Mutating a minibinder against a Leptospira acetyltransferase

The target is a GNAT acetyltransferase domain protein from Leptospira: MEEFVLIKAKIDFIKEVYDLSNSREVRENSLNPSEIPWDVHVEWYNSKIKAAPENLFLIITDVNGEFLGQVRFQAANSEEAVISISLSKTARGRSLASKILEAACKLYAAENLEKRTILAQISKDNIPSIKSFSRAAFIYDSDFELDKKQYILMKKVI

The starting binder is a 64-residue minibinder: MTAEDILEKVKEFKKNLTRENSEKARKLLREAIKQKDDSPEFQEAADELKDLYYDFQNGLSFIL

In silico complex, binder last:
Amino acid sequence: MEEFVLIKAKIDFIKEVYDLSNSREVRENSLNPSEIPWDVHVEWYNSKIKAAPENLFLIITDVNGEFLGQVRFQAANSEEAVISISLSKTARGRSLASKILEAACKLYAAENLEKRTILAQISKDNIPSIKSFSRAAFIYDSDFELDKKQYILMKKVI
Amino acid sequence: MTAEDILEKVKEFKKNLTRENSEKARKLLREAIKQKDDSPEFQEAADELKDLYYDFQNGLSFIL
């Protein structure tokens, strides 16, 4: 049974991405937990839907087209990109995360043949996320700290 | 402000990824948006500032 669809982001889901980004769970897991202003979000969103393939921005929906979350890639250099993903509450707890990560990374690799590695930056105490990335073949690399918060770096060769 | 002004701030904020610099980036970004400068150079610099601000916000992980 297919549980999700990945689509390239268009203006359609700008509000859903905004609401997810400003949800308590997302804000609390961010370097800066302050609310993202709507006007800043609109400018960012419009720039991201026009971005080059190495900065791929995907919407996750169910088979009926209902919003489940977003996943995006931002090139760090010619060979590496950082993945960022967030899921709506309705998508959490269904073992869906690792399947989404695998599908997104496969799509990214197919569109970016020179990239070798996808990087994930995960809060050290977010055990469910660490497990999901591990199931998607991301491998622990190192610990790092930003603004007194502890993170791990995980890597996936693609 | 100019595209160069923005890029210098982006470089400065990247060296010190803190909550304080995230708030400064947000304020600068709102000023850049209000300026409505559509030159290619300015827009490219603003795009880097937008991405930097979302990097501050990019501590995102799955909420499982």
């Amino acid at each position: 049974m297919e549980e999700f669809v990945l689509i390239k982001a268009k203006i359609d889901f700008i509000k859903e991405v905004y609401d997810l980004s400003n949800s308590r769970e997302v804000r609390e897991n961010s370097l800066n937990p302050s609310e993202i202003p709507w006007d800043v979000h609109v400018e960012w969103y419009n720039s991201k839907i026009k971005a080059a393939p190495e900065n791929l921005f995907l919407i996750i929906t169910d088979v009926n087209g209902e919003f489940l979350g977003q996943v995006r890639f931002q090139a760090a250099n010619s060979e590496e990109a950082v993945i960022s993903i967030s899921l709506s509450k309705t998508a959490r707890g269904r073992s869906l995360a690792s399947k989404i990560l695998e599908a997104a990374c496969k799509l990214y690799a197919a569109e970016n043949l020179e990239k070798r590695t996808i990087l994930a930056q995960i809060s050290k105490d977010n055990i469910p996320s660490i497990k999901s990335f591990s199931r998607a073949a991301f491998i622990y690399d190192s610990d790092f700290e930003l603004d007194k918060k502890q993170y791990i770096l995980m890597k996936k060769v693609i | 402000m100019t595209a160069e002004d923005i890029l210098e701030k982006v470089k400065e904020f990247k060296k010190n990824l803190t909550r304080e610099n995230s708030e400064k980036a947000r304020k600068l970004l709102r000023e850049a948006i209000k300026q409505k400068d559509d030159s290619p150079e300015f827009q490219e610099a603003a795009d880097e500032l937008k991405d930097l601000y979302y990097d501050f916000q990019n501590g995102l992980s799955f909420i499982l």

The site includes a target loop from S30 to P37, a helix bearing V40, H41, E43, W44 and K48, and strands around I85 and Q121. The binder meets it mainly with its second and third helices and a C-terminal tail. Every structure here, and every gain, loss or tie, is computed rather than measured.

Each variant is compared with the parent, meaning the best design so far. Mutations are always in the binder, and target residues are identified as such.

1. What do E23A, Y54F and F62V do to the starting design? Prediction: Binding is sharply reduced. In the parent, E23 on helix 2 hydrogen-bonds to target N32 and S34, Y54 on helix 3 hydrogen-bonds to target H41, and F62 in the tail lies against target I85 and S129. The mutations remove hydrogen-bonding groups and shrink a hydrophobic side chain, but the model cannot place this variant reliably, so the cause stays open.

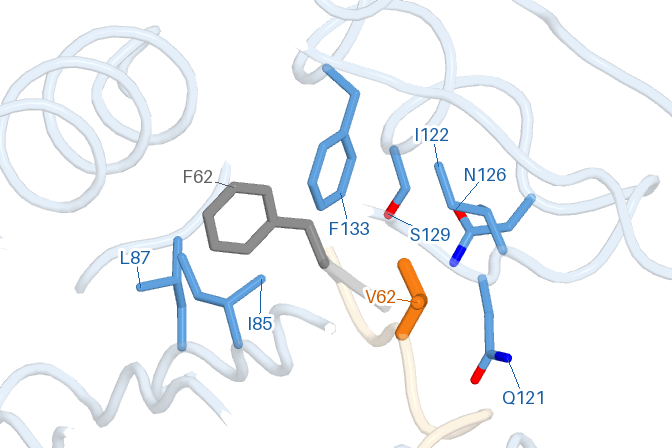
F62V near target I85, N126 and S129, with the variant laid onto the parent's pose and the old side chain gray, the new one orange and target residues blue. Only one of the repeated predictions is pictured each time, with dashes for its possible hydrogen bonds; the text goes by what most predictions agree on, which may be fewer bonds.

2. How about D38E, K50A and F56I? Prediction: Together they boost binding greatly. On helix 3, A50 gives up the lysine's salt bridge to target E43 but still touches target W44, and neighboring D51 gains a hydrogen bond to that tryptophan. I56 stays against target L31, though the backbone hydrogen bonds at this position disappear. Loop position 38 makes no lasting contact either way. Smaller side chains may let helix 3 settle better, and this variant becomes the parent.

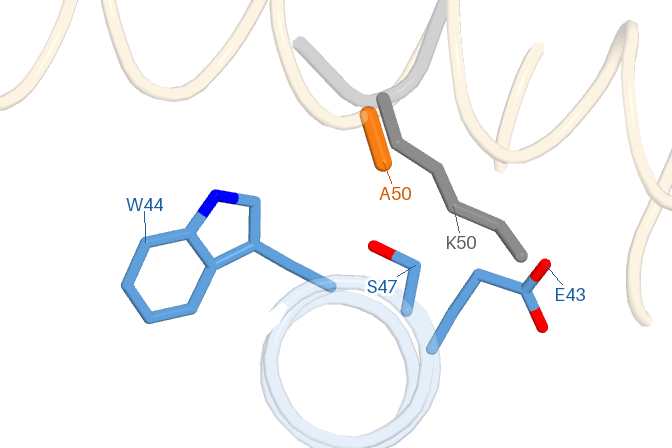
K50A beside target E43, W44 and S47.

3. What follows from T18S, S22G, N58E and F62G? Prediction: Binding is improved. At the end of helix 3, E58 keeps a hydrogen bond to target S21, trades its other hydrogen bonds for a salt bridge with target R72, and rests on target V26. G62 loses backbone hydrogen bonds to target N126 and S129, but S61 now pairs its backbone with target I85 and L60 reaches target F144. S18 still touches target D147, while G22 largely lets go of target N32. The charge pairing and a more flexible tail could both help. All four mutations carry forward.

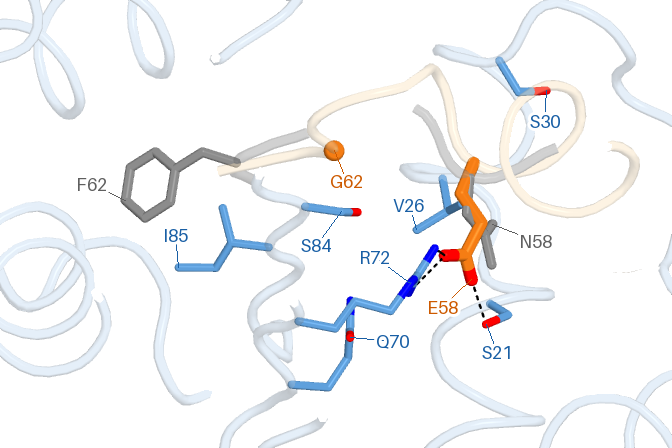
F62G and N58E among target S21, V26, R72 and I85, with the old binder laid onto the new pose.

4. Do K15A, R19E and R26G make a difference? Prediction: Binding is essentially unchanged, and the parent stays. Position 15 on helix 1 is off the interface. On helix 2, E19 retains the arginine's packing against target N32 and P33 and its backbone hydrogen bond to target D147, which needs no particular side-chain charge. G26 gives up contact with target P37 at no apparent cost.

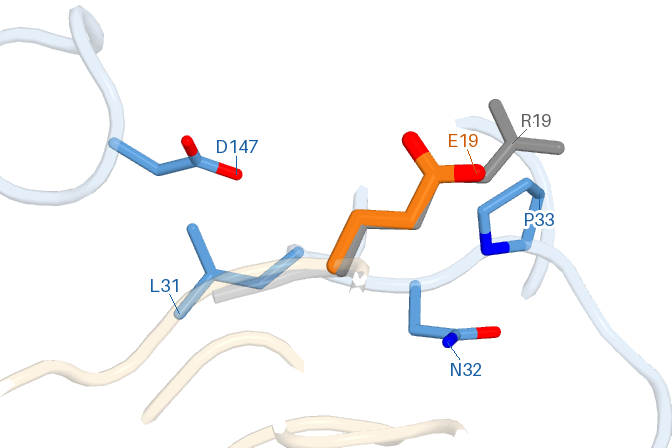
R19E next to target N32, P33 and D147.

5. What happens with D51T and I56Y on helix 3? Prediction: Binding drops steeply. T51 touches target Q74 but lacks the aspartate's salt bridge to target K48 and hydrogen bond to target W44. Y56 only grazes target L31, where isoleucine packs and forms a backbone hydrogen bond. Either loss could matter, and a new salt bridge from E58 to target R27 does not compensate.

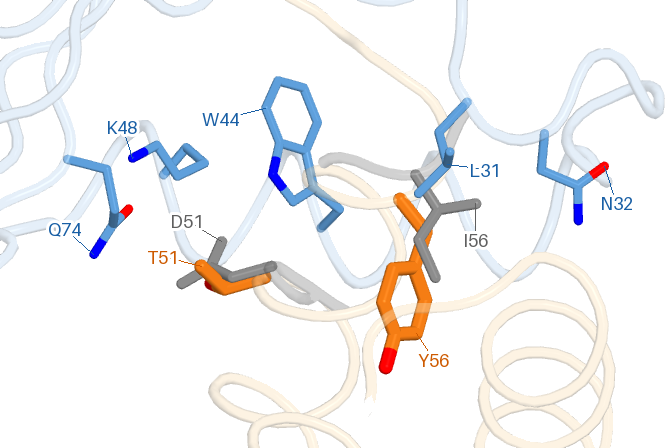
I56Y and D51T with target L31, N32, W44, K48 and Q74.

6. What if helix 2 takes K27E and R30E? Prediction: Binding holds about level, so neither is kept. Position 27 has no stable partner. E30 still touches target V40, but replaces a salt bridge to target D39 with a like-charge pairing. That looks unfavorable, yet the tie suggests the bridge contributes little, perhaps because water competes for exposed charges.

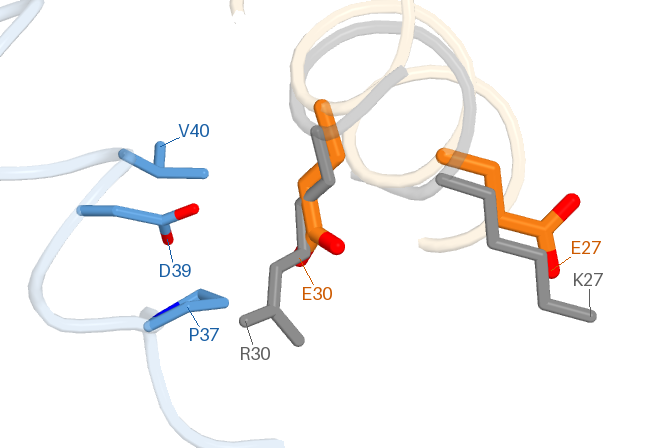
R30E and target P37, D39 and V40.

7. How does V10A fare alongside R19E? Prediction: The pair diminishes binding. E19 preserves the arginine's contacts, and position 10 on helix 1 never settles against the target. Elsewhere, I33 leaves target V40 and D51 loses its hydrogen bond to target W44, although K36 gains a salt bridge to target E43. Since variant 4 tolerates R19E, the smaller alanine may be loosening the binder's own fold.

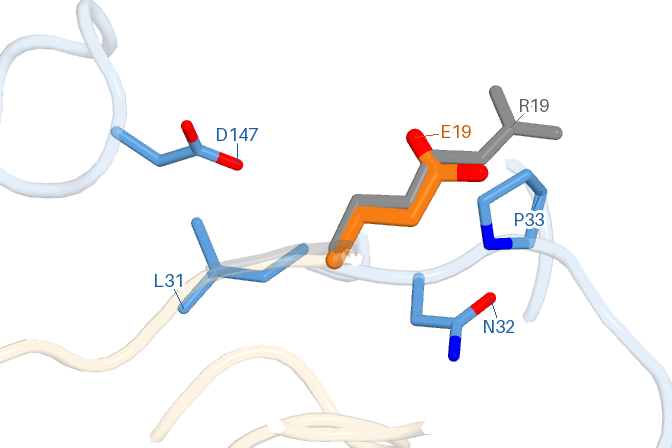
R19E with target L31, N32, P33 and D147.

8. What is the effect of L29Y and A46Q? Prediction: Binding is much weaker. In the parent, L29 on helix 2 sits against target V40, and A46 on helix 3 just brushes target E43. Both replacements are larger and more polar and may crowd the target helix, though there is no dependable bound structure to confirm this.

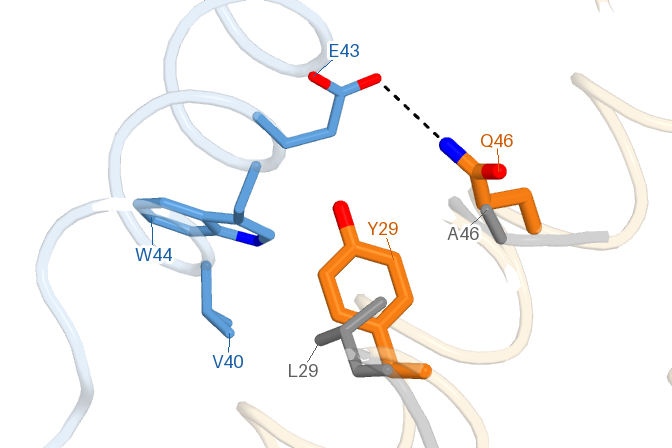
L29Y and A46Q facing target V40, E43 and W44.

9. Where do L17W, D51F, Y54M and I56Y lead? Prediction: They diminish binding severely. The parent uses loop residue L17 against target L146, I56 against target L31, and D51 and Y54 around target W44. Phenylalanine cannot make the salt bridge to target K48, nor can methionine reproduce the tyrosine's hydrogen bond to target H41. With the variant's placement uncertain, these remain only candidate explanations.

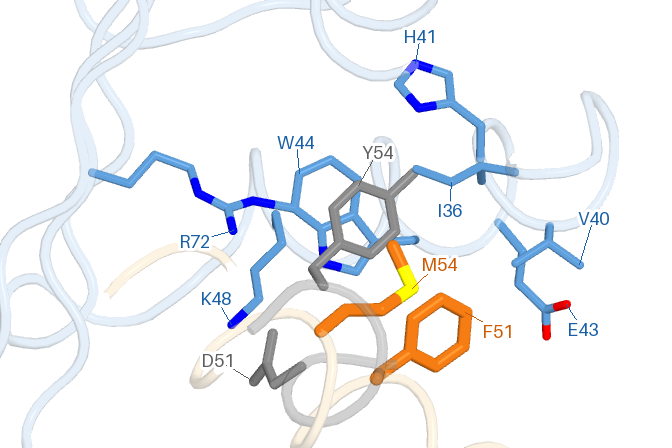
Y54M and D51F among target I36, H41, W44 and K48.

10. And E4Q, E8D and R19E? Prediction: There is no appreciable change in binding, and the parent stands. Positions 4 and 8 lie on helix 1, clear of the target. E19 again holds on to target N32, P33 and D147. The loss of a hydrogen bond from Q57 to target N32 appears to be tolerated.

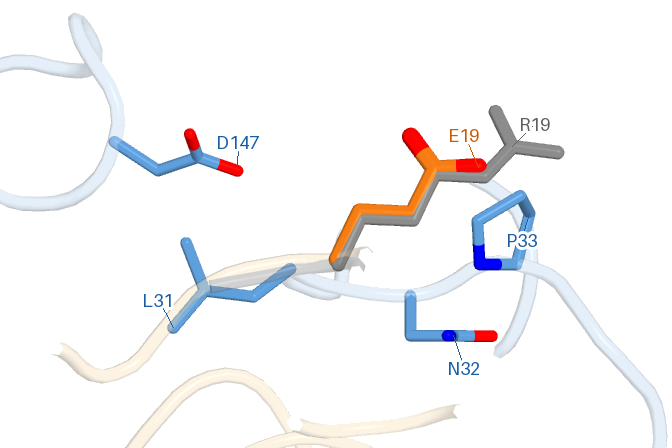
R19E alongside target N32, P33 and D147.

11. What comes of R30D, Y53L and Y54W? Prediction: A large loss of binding results. The parent's adjacent tyrosines on helix 3 cover target I36, V40 and W44. Leucine offers less surface, tryptophan needs more room and lacks the hydroxyl, and D30 would put a negative charge near target D39. No credible pose emerges to distinguish these effects.

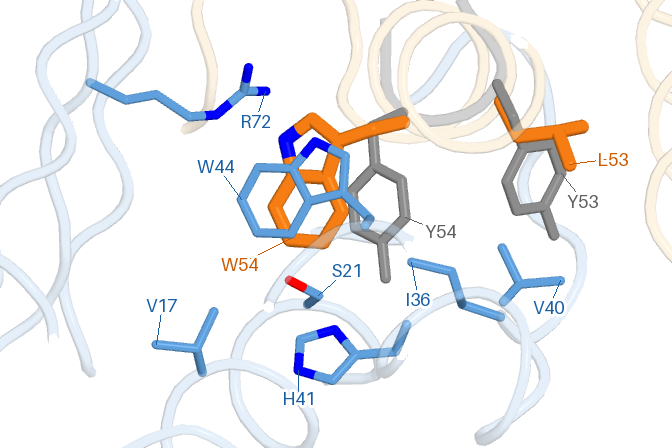
Y54W and Y53L with target I36, V40, H41 and W44.

12. How do E23D and R30E on helix 2 compare with the parent? Prediction: Binding is about the same, so they are set aside. The shorter D23 hydrogen-bonds to target N32 but no longer to target S34. E30 loses the salt bridge to target D39 and only skims target P37 and V40. Both lost links seem dispensable.

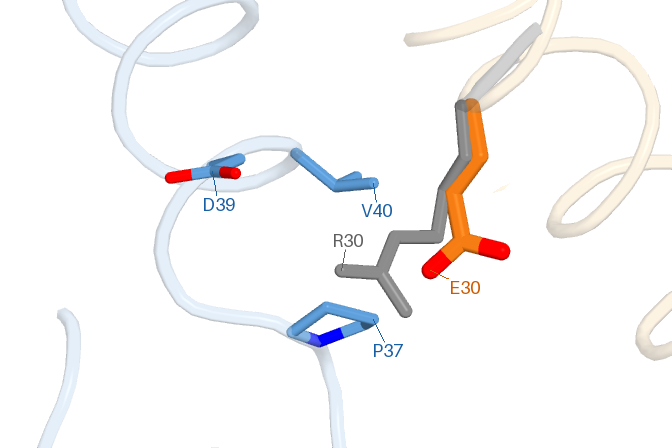
R30E near target P37, D39 and V40.

13. What about combining R19E, E23D and R26G? Prediction: The effect on binding is neutral, and the parent remains. E19 keeps its position's contacts, D23 retains only target N32, and G26 releases target P37. D51 also loses its hydrogen bond to target W44, so that bond alone is unlikely to explain the losses in variants 5 and 7.

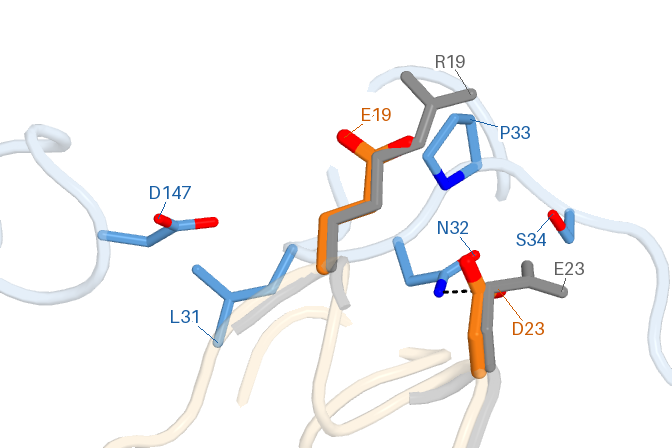
R19E and E23D by target N32, P33, S34 and D147.

14. What does L28I with R30E give? Prediction: Binding is improved, making this the new parent. Position 28 on helix 2 has no persistent target contact, and E30 again forfeits the salt bridge to target D39. Meanwhile, I33 gains contact with target D39, and L60 with target L146. Because variants 6 and 12 are neutral with R30E, L28I may contribute by adjusting the helix packing, but the contacts do not settle this.

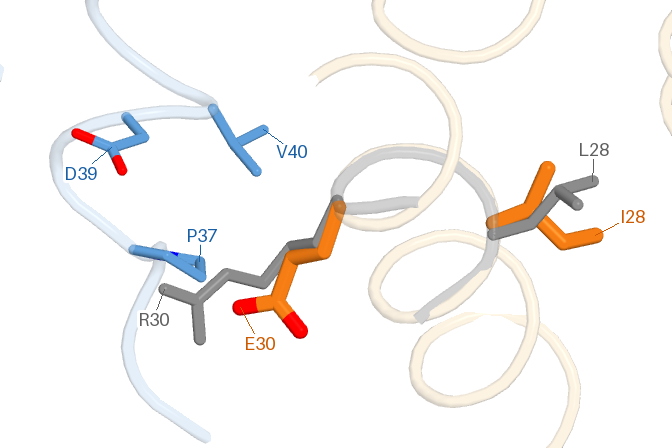
R30E and L28I with target P37, D39 and V40.

15. How do L17D, E30D, I33A and L64K play out? Prediction: Binding falls far below the parent's. There, L17 meets target L146, I33 on helix 2 lies across target D39, V40 and E43, and the terminal L64 nestles against target L87 and A97. E30 makes only glancing contact. Charging the leucines and trimming the isoleucine probably sacrifices hydrophobic packing, although the variant has no trustworthy pose to inspect.

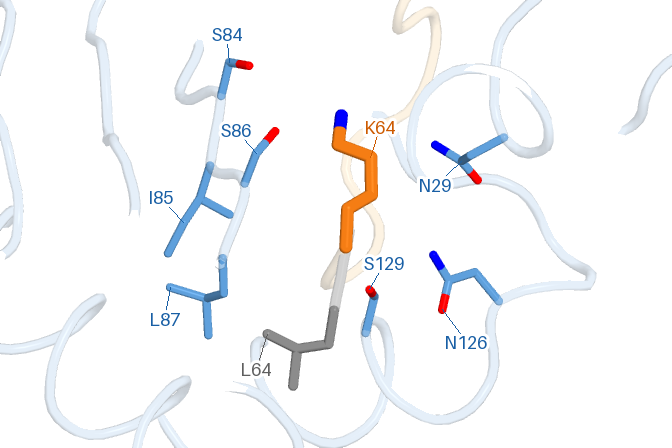
L64K near target I85, L87 and S129, with the variant laid onto the parent's pose.

16. What changes with L17F, D51S, Y54H and L60I? Prediction: Binding is greatly reduced. F17 still touches target L146, but S51 loses the salt bridge to target K48, and H54 keeps target W44 while losing target I36 and H41. In the tail, I60 gives up target F144 and the backbone hydrogen bond to target S84. I56 also detaches from target L31, so the damage may be shared across the interface.

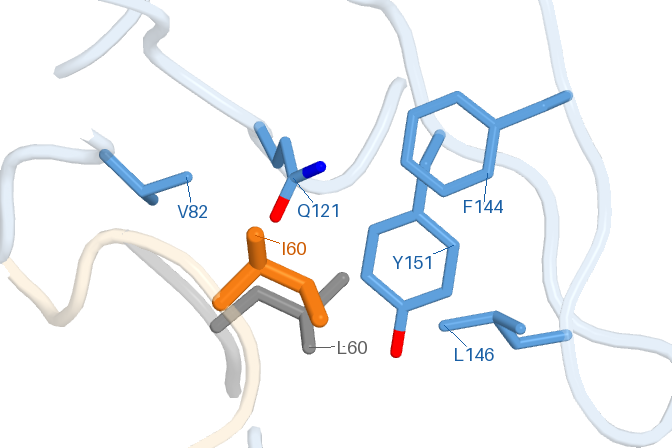
L60I among target Q121, F144, L146 and Y151.

17. What is the result of I33V, D51M and Y54F? Prediction: These strongly diminish binding. The shorter V33 retains target E43 but loses target D39 and V40. M51 touches target Q74 in place of the polar links to target W44 and K48. F54 packs against target I36 and W44 as tyrosine does, but cannot hydrogen-bond to target H41. Preserving that aromatic packing is apparently not enough to offset the other losses.

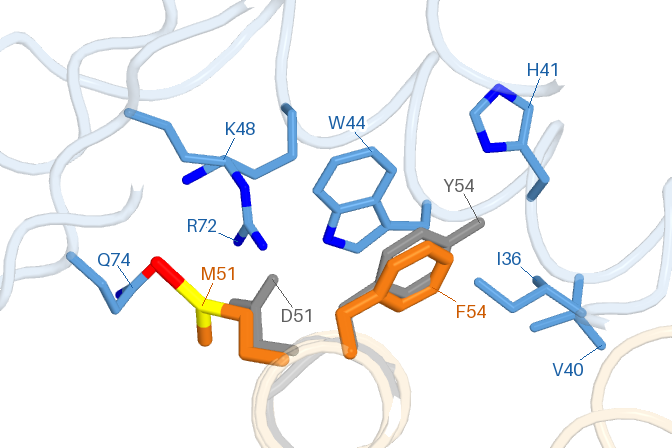
Y54F and D51M amid target I36, H41, W44, K48 and Q74.

The best design is variant 14, which carries T18S, S22G, L28I, R30E, D38E, K50A, F56I, N58E and F62G. It has a confidently modelled interface and is predicted to bind far better than the start: MTAEDILEKVKEFKKNLSRENGEKARKILEEAIKQKDESPEFQEAADELADLYYDIQEGLSGIL

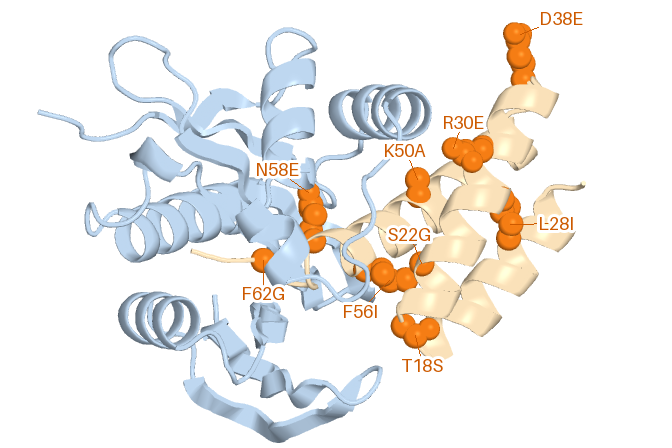
The whole final complex, with the target pale blue, the binder pale orange and side chains that differ from the start as orange spheres.

What does this target want? Mutations always come in groups here, so each preference is an inference. The predictions favor an interface centered on helix 3: tyrosines at 53 and 54 over target I36, V40 and W44, a hydroxyl at 54 for target H41, and aspartate at 51 for target K48. Every variant that replaces D51 or Y54 has much lower predicted binding. Around them, the favored designs have a small residue at 50, isoleucine at 56 against target L31, and glutamate at 58 beside target R72.

The predictions also favor keeping aliphatic side chains at L17, L29, I33, L60 and L64, with a tail that has glycine at 62 and pairs its backbone with the target strand at I85. Polar positions 19, 23, 26 and 30 allow more freedom, including charge reversal to glutamate at 19 and 30. The changes to avoid are tyrosine at 29 or 56, charges in place of the contact leucines, loss of the polar groups at 51 and 54, and possibly shrinking V10, even though it makes no lasting contact with the target.